# Mutations in a minibinder against a Nitrospira tetratricopeptide repeat protein

The target was a tetratricopeptide repeat protein from Nitrospira sp.

Target sequence: MTIKNGDAPDNISCVNRLTIQDCLERLRQLTDTLALCPTDIITRCELAALLERLGQHEEALANWNAALSSQPNNLMAREGSARCRQWMGRSLQFPS

Starting binder sequence: SNAEIDRAVDAFIQVVREEGLSRAEVAEAGNELVAAGGRLSEAEIRERVARVRVRLAGGNKEPLTEAELEQYRRLLRIMPQLQRMLEAEQAAQ

In silico complex, binder last:
């Protein structure tokens, strides 16, 4: 039986390469680091990337954009922001 | 459910703002909310916060900025879901 908790669009998508426990522990570690140093771009991008892997694109976008606020030319954050905006349903049916 | 988690997170954030919880108090009480999988009523949240504040009396009193609190709110909606998924995996073993 493969019944998942909650609706599929809101479910966290943990890939087979990461355990749920590893994801939760890593999220905790990254969040703690950013509480001490909110402008740590490396940690911010790691958090955004992990959220993206979990299918949490809105939250990932917020963190990619936070990285861009500190370092506008960061390539990883620019690419991450673009990916997340695309995933959030920007299609040819809904032009800007 | 996600709705239950959302209600618990919103209640927690309200308490943080009303009582002016410090960084340390938010982290510790937030960890309890995550460990419970977001299955705490507002009354239970206030009880946990009160106990955390007694335990941390005399500690760092620095409050979170609103930007920091918003970051925590976003993550507090995700981490309890992961906790529930972990519990479900463990129950299936």
């Amino acid at each position: 039986m493969t019944i998942k908790n909650g609706d599929a669009p809101d479910n966290i998508s943990c890939v087979n390469r990461l355990t749920i426990q590893d994801c939760l522990e890593r999220l905790r570690q990254l969040t703690d680091t950013l509480a001490l140093c909110p402008t740590d771009i490396i940690t911010r991008c790691e958090l955004a990337a992990l959220l993206e892997r979990l299918g949490q694109h809105e939250e990932a976008l917020a963190n990619w954009n936070a990285a861009l606020s500190s370092q506008p030319n960061n390539l990883m954050a620019r690419e991450g922001s673009a990916r997340c905006r695309q995933w959030m349903g920007r299609s040819l049916q809904f032009p800007s | 459910s996600n709705a239950e988690i959302d209600r618990a997170v919103d209640a927690f954030i309200q308490v943080v703002r009303e009582e002016g919880l410090s960084r340390a108090e938010v982290a510790e009480a937030g960890n309890e909310l995550v460990a419970a999988g977001g299955r705490l009523s507002e009354a239970e949240i206030r009880e946990r916060v009160a106990r955390v504040r007694v335990r941390l009396a005399g500690g760092n009193k620095e409050p979170l900025t609103e930007a920091e609190l918003e970051q925590y709110r976003r993550l507090l909606r995700i981490m309890p879901q992961l906790q529930r998924m972990l519990e479900a995996e463990q129950a299936a073993q």

All structures and binding outcomes described here were computed, not measured.

## Step 1: M79→K

With M79→K included, the binder was predicted to fall far short of the working design, initially the starting sequence. On binder helix 4, M79 had rested against target L24, L27 and R28, whereas the lysine variant could not be placed reliably. A positive charge probably suited neither the leucines nor the arginine.

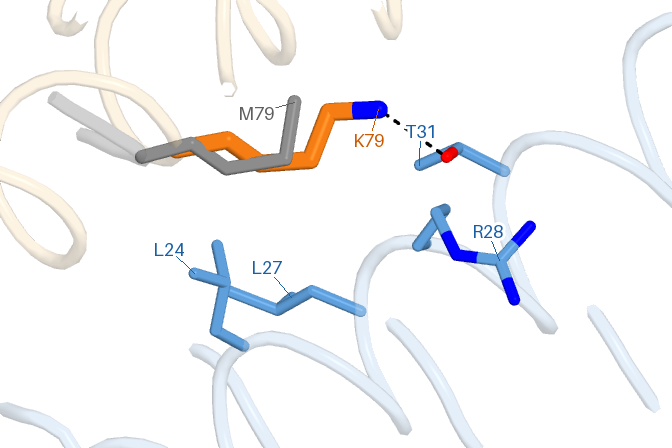
M79→K near target L24, L27, R28 and T31, with the old side chain gray, the new one orange and target residues blue. Dashes in these pictures mark polar contacts in a single prediction; a bond that most other predictions lack is treated as absent in the text.

## Step 2: R23→I

The R23→I variant looked like a much weaker binder than the working design in the model. R23, on binder helix 2, had donated a hydrogen bond to the backbone of target A35. An isoleucine side chain cannot do this, which may explain why no dependable pose emerged.

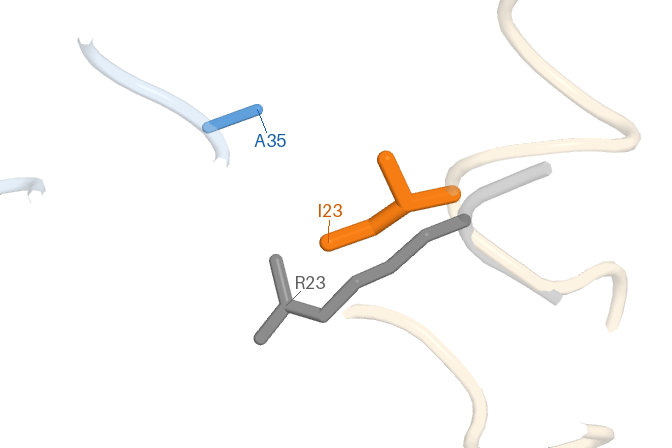
R23→I near target A35, with the variant overlaid on the earlier pose.

## Step 3: L64→M

According to the structural model, L64→M increased binding, and it was carried forward. L64, in a binder loop, had made no consistent contact, but methionine lay against target A35. Its longer, flexible side chain plausibly reached a nonpolar surface that leucine could not.

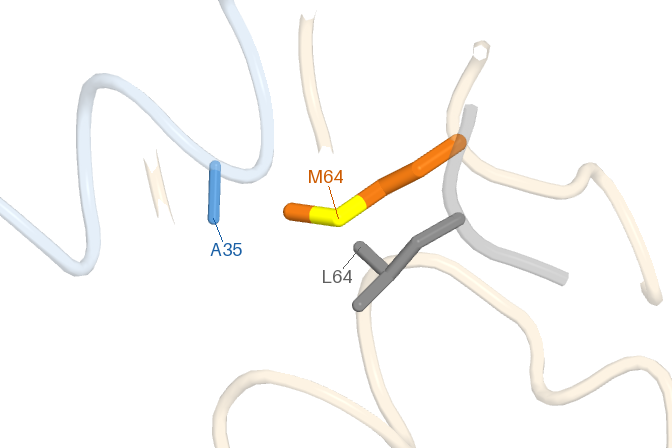
L64→M near target A35.

## Step 4: A27→V

Against the working design, the A27→V variant won on predicted affinity and replaced it. On binder helix 2, alanine had only grazed target D32 and A35, while valine settled against D32 and L36. The extra bulk may have filled a gap, although the pose also shifted.

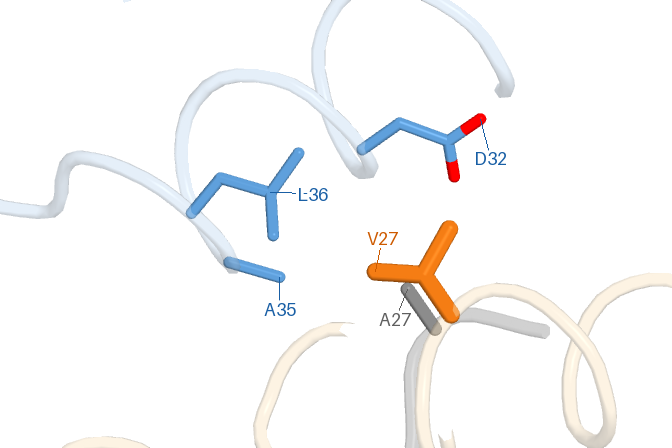
A27→V near target D32, A35 and L36.

## Step 5: L86→F

As long as it carried L86→F, the binder was expected to trail the working design badly. Both leucine and phenylalanine, late in binder helix 4, touched target Q21, so the contacts did not explain the loss.

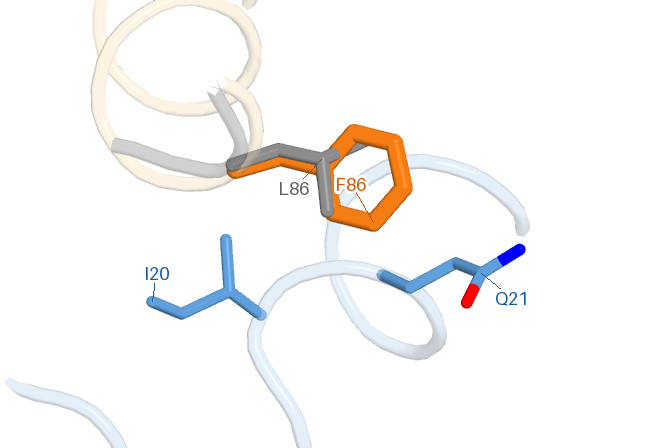
L86→F near target I20 and Q21, with the old binder overlaid on the new pose.

## Step 6: E68→R and L75→Q

The variant with E68→R and L75→Q, both on binder helix 4, was modelled as a worse binder than the working design. Residue 68 stayed against target P38. Glutamine retained L75's contacts with target T31 and L47 but lost L51, while binder I78 gained target L27. A polar amide may have suited this leucine-rich patch poorly, but neither mutation was tested alone.

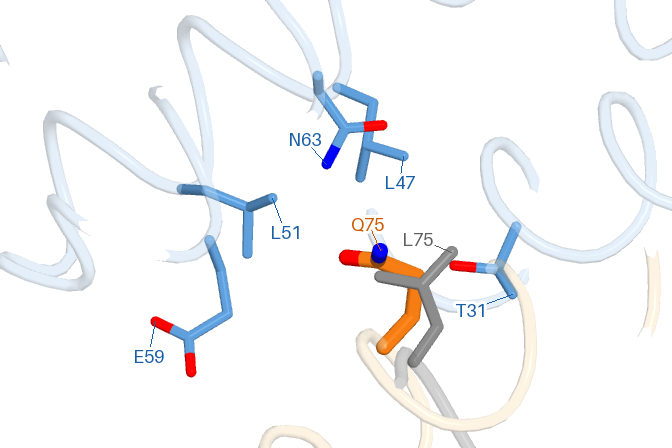
L75→Q near target T31, L47, L51, E59 and N63.

## Step 7: Y72→N

In the structural model, Y72→N sharply decreased binding. The tyrosine on binder helix 4 had leaned on target T31, whereas asparagine made no lasting contact. It was probably too small to replace the ring's surface.

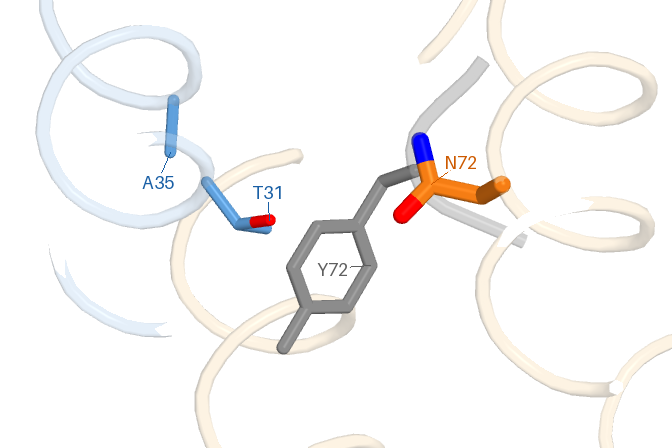
Y72→N near target T31 and A35.

## Step 8: R74→K and M85→Y

Compared with the working design, the variant with R74→K and M85→Y lost heavily on computed affinity. On binder helix 4, R74 had formed a salt bridge with target E59, which the shorter lysine only brushed. Tyrosine kept M85's contact with target I20, but the pose moved and binder L82 left target L24. The loss could not be assigned to either mutation.

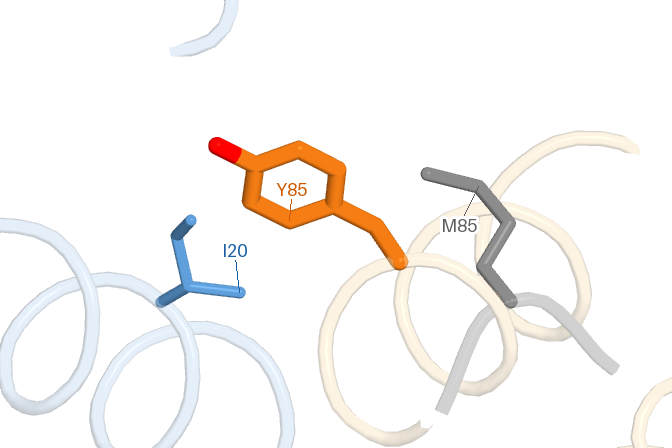
M85→Y near target I20.

## Step 9: N31→V

With N31→V in place, the binder was predicted to do far worse than the working design. N31, on binder helix 2, had lain against target R28 and hydrogen-bonded to D32. The valine variant had no reliable pose, suggesting that these charged residues needed a polar partner.

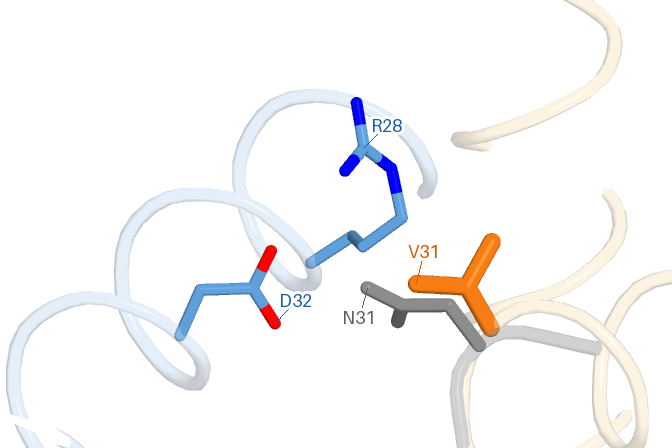
N31→V near target R28 and D32, with the variant overlaid on the earlier pose.

## Step 10: R74→Y

The R74→Y variant appeared in the predictions to bind much more weakly than the working design. Tyrosine still touched target E59 but, being neutral, could not form the salt bridge. Together with the lysine variant, this suggested that both charge and reach mattered.

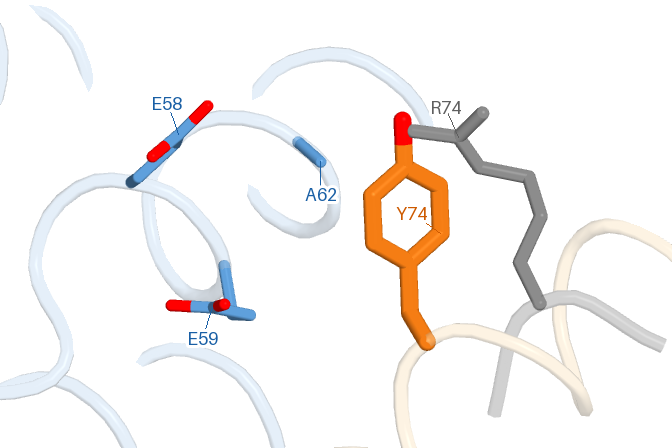
R74→Y near target E58, E59 and A62.

## Step 11: Y72→F and M79→L

According to the model, Y72→F with M79→L greatly reduced binding. Phenylalanine preserved the contact with target T31 despite lacking a hydroxyl. Binder M79 had by then spanned target L24, L27, R28 and T31, but leucine met only L27 and R28. Its shorter, branched shape may have been responsible, though the missing hydroxyl could also have contributed.

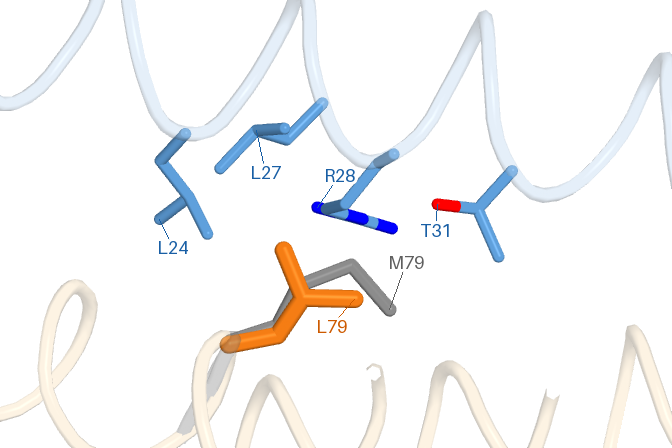
M79→L near target L24, L27, R28 and T31.

## Step 12: R23→F

Against the working design, the R23→F variant lost by a wide margin on predicted affinity. Binder R23 had been touching target L36 and P38 as well as bonding to the A35 backbone. Like isoleucine, phenylalanine gave no trustworthy pose, so nonpolar bulk apparently could not replace the arginine.

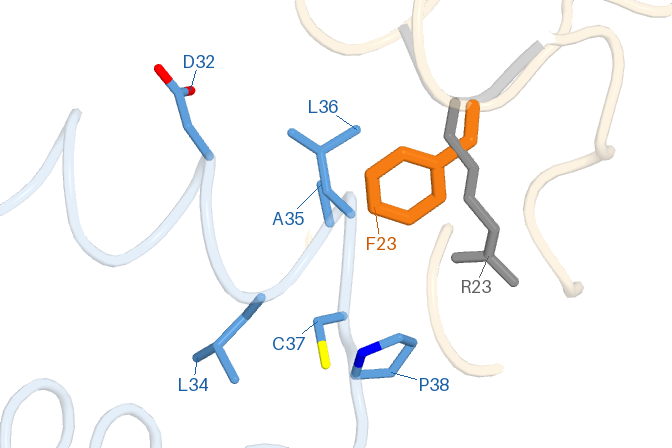
R23→F near target D32 and L34 to P38, with the variant overlaid on the earlier pose.

## Step 13: R74→K and M79→S

Carrying R74→K and M79→S, the binder was expected to underperform the working design severely. Lysine again lost the salt bridge to target E59, and the small serine only skimmed target L24 and L27. Binder I78 picked up target L27, but binder L75 lost target L51. Either mutation could have caused the decline.

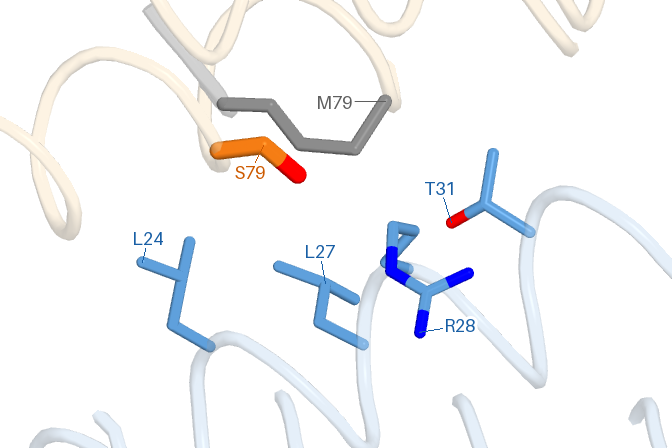
M79→S near target L24, L27, R28 and T31.

## Step 14: M79→F

The M79→F variant looked like a far poorer binder than the working design in the model. The ring met target L27, R28 and T31 but missed L24. The pose shifted, separating binder L75 from target L47 and binder M85 from target I20. A rigid ring seemed to fit only at its neighbors' expense.

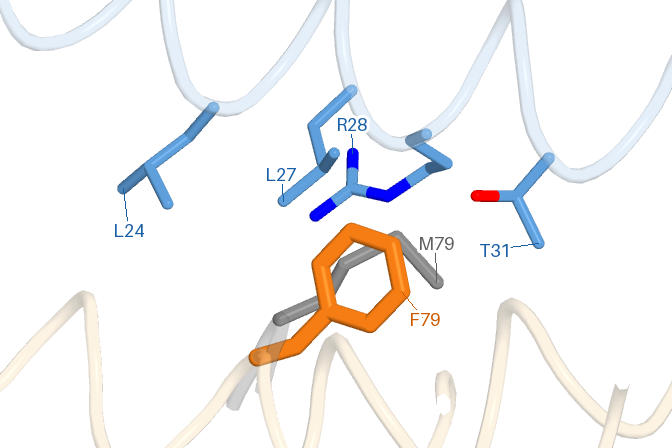
M79→F near target L24, L27, R28 and T31.

## Step 15: G38→A and M79→Q

According to the structural model, G38→A with M79→Q increased binding, and both were kept. Residue 38, in a binder loop, made no persistent target contact before or after. Glutamine, unbranched near the backbone like methionine, still covered target L24, L27 and R28, and added a hydrogen bond to T31. Binder N31 gained a hydrogen bond to target R28, and binder I78 reached target L27. These contacts pointed to glutamine, but alanine may have helped by stiffening the loop, and neither was isolated.

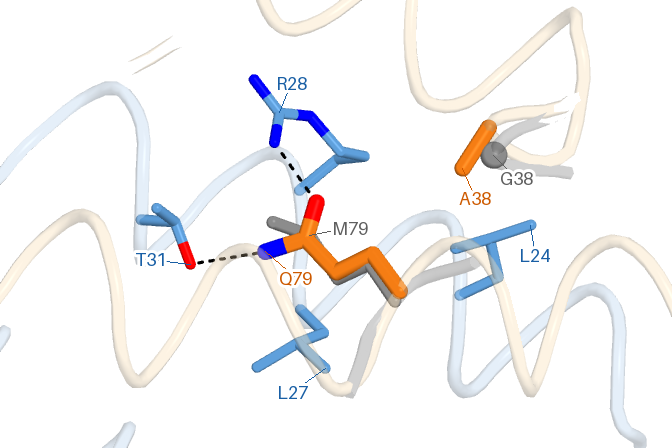
M79→Q, made together with G38→A, near target L24, L27, R28 and T31.

## Step 16: L86→A

Relative to the working design, the L86→A variant lost substantially on computed affinity. Leucine had touched target I20 and Q21, whereas alanine kept only I20, and binder I78 lost target L27. With phenylalanine also disfavored, the site seemed to prefer an intermediate size.

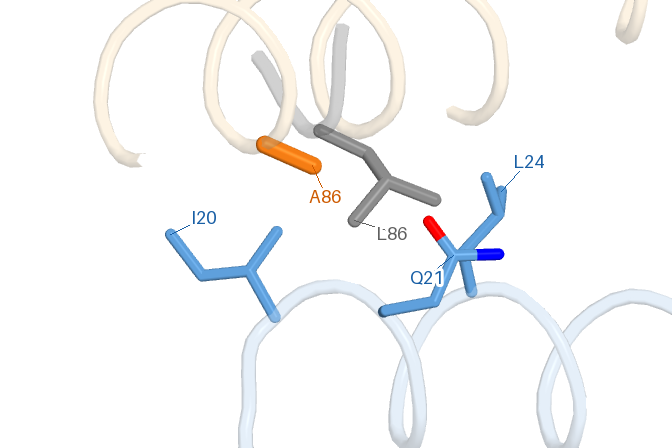
L86→A near target I20, Q21 and L24.

## Final design

The best design was that of step 15, carrying A27→V, G38→A, L64→M and M79→Q. It was predicted to bind far better than the starting design, with a confidently modelled interface.

Final binder sequence: SNAEIDRAVDAFIQVVREEGLSRAEVVEAGNELVAAGARLSEAEIRERVARVRVRLAGGNKEPMTEAELEQYRRLLRIQPQLQRMLEAEQAAQ

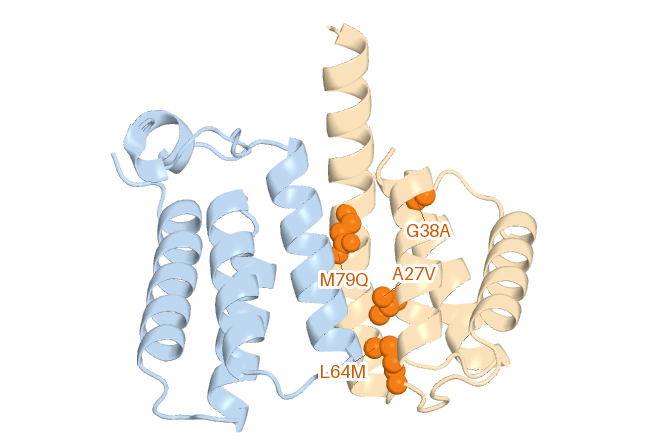
The final complex, with the target pale blue, the binder pale orange and the mutated side chains as orange spheres.

## What the predictions favored

Binder helices 2 and 4 carried most of the interface. The predictions favored arginine at binder position 23 for the target's A35 backbone, asparagine at 31 for target R28 and D32, and arginine at 74 for target E59. Nonpolar replacements at 23 and 31, and tyrosine at 74, were strongly disfavored.

Around target T31 to L36, the preferred binder residues were valine at 27, methionine at 64 and tyrosine at 72. Leucine appeared to suit position 75, against target L47 and L51, and position 86, against target I20 and Q21, where both alanine and phenylalanine fared poorly.

At binder position 79, the predictions favored a slender, neutral side chain spanning target L24 to T31: methionine or, alongside G38→A, glutamine. They argued against lysine or phenylalanine there and, less certainly because other mutations accompanied them, against leucine or serine.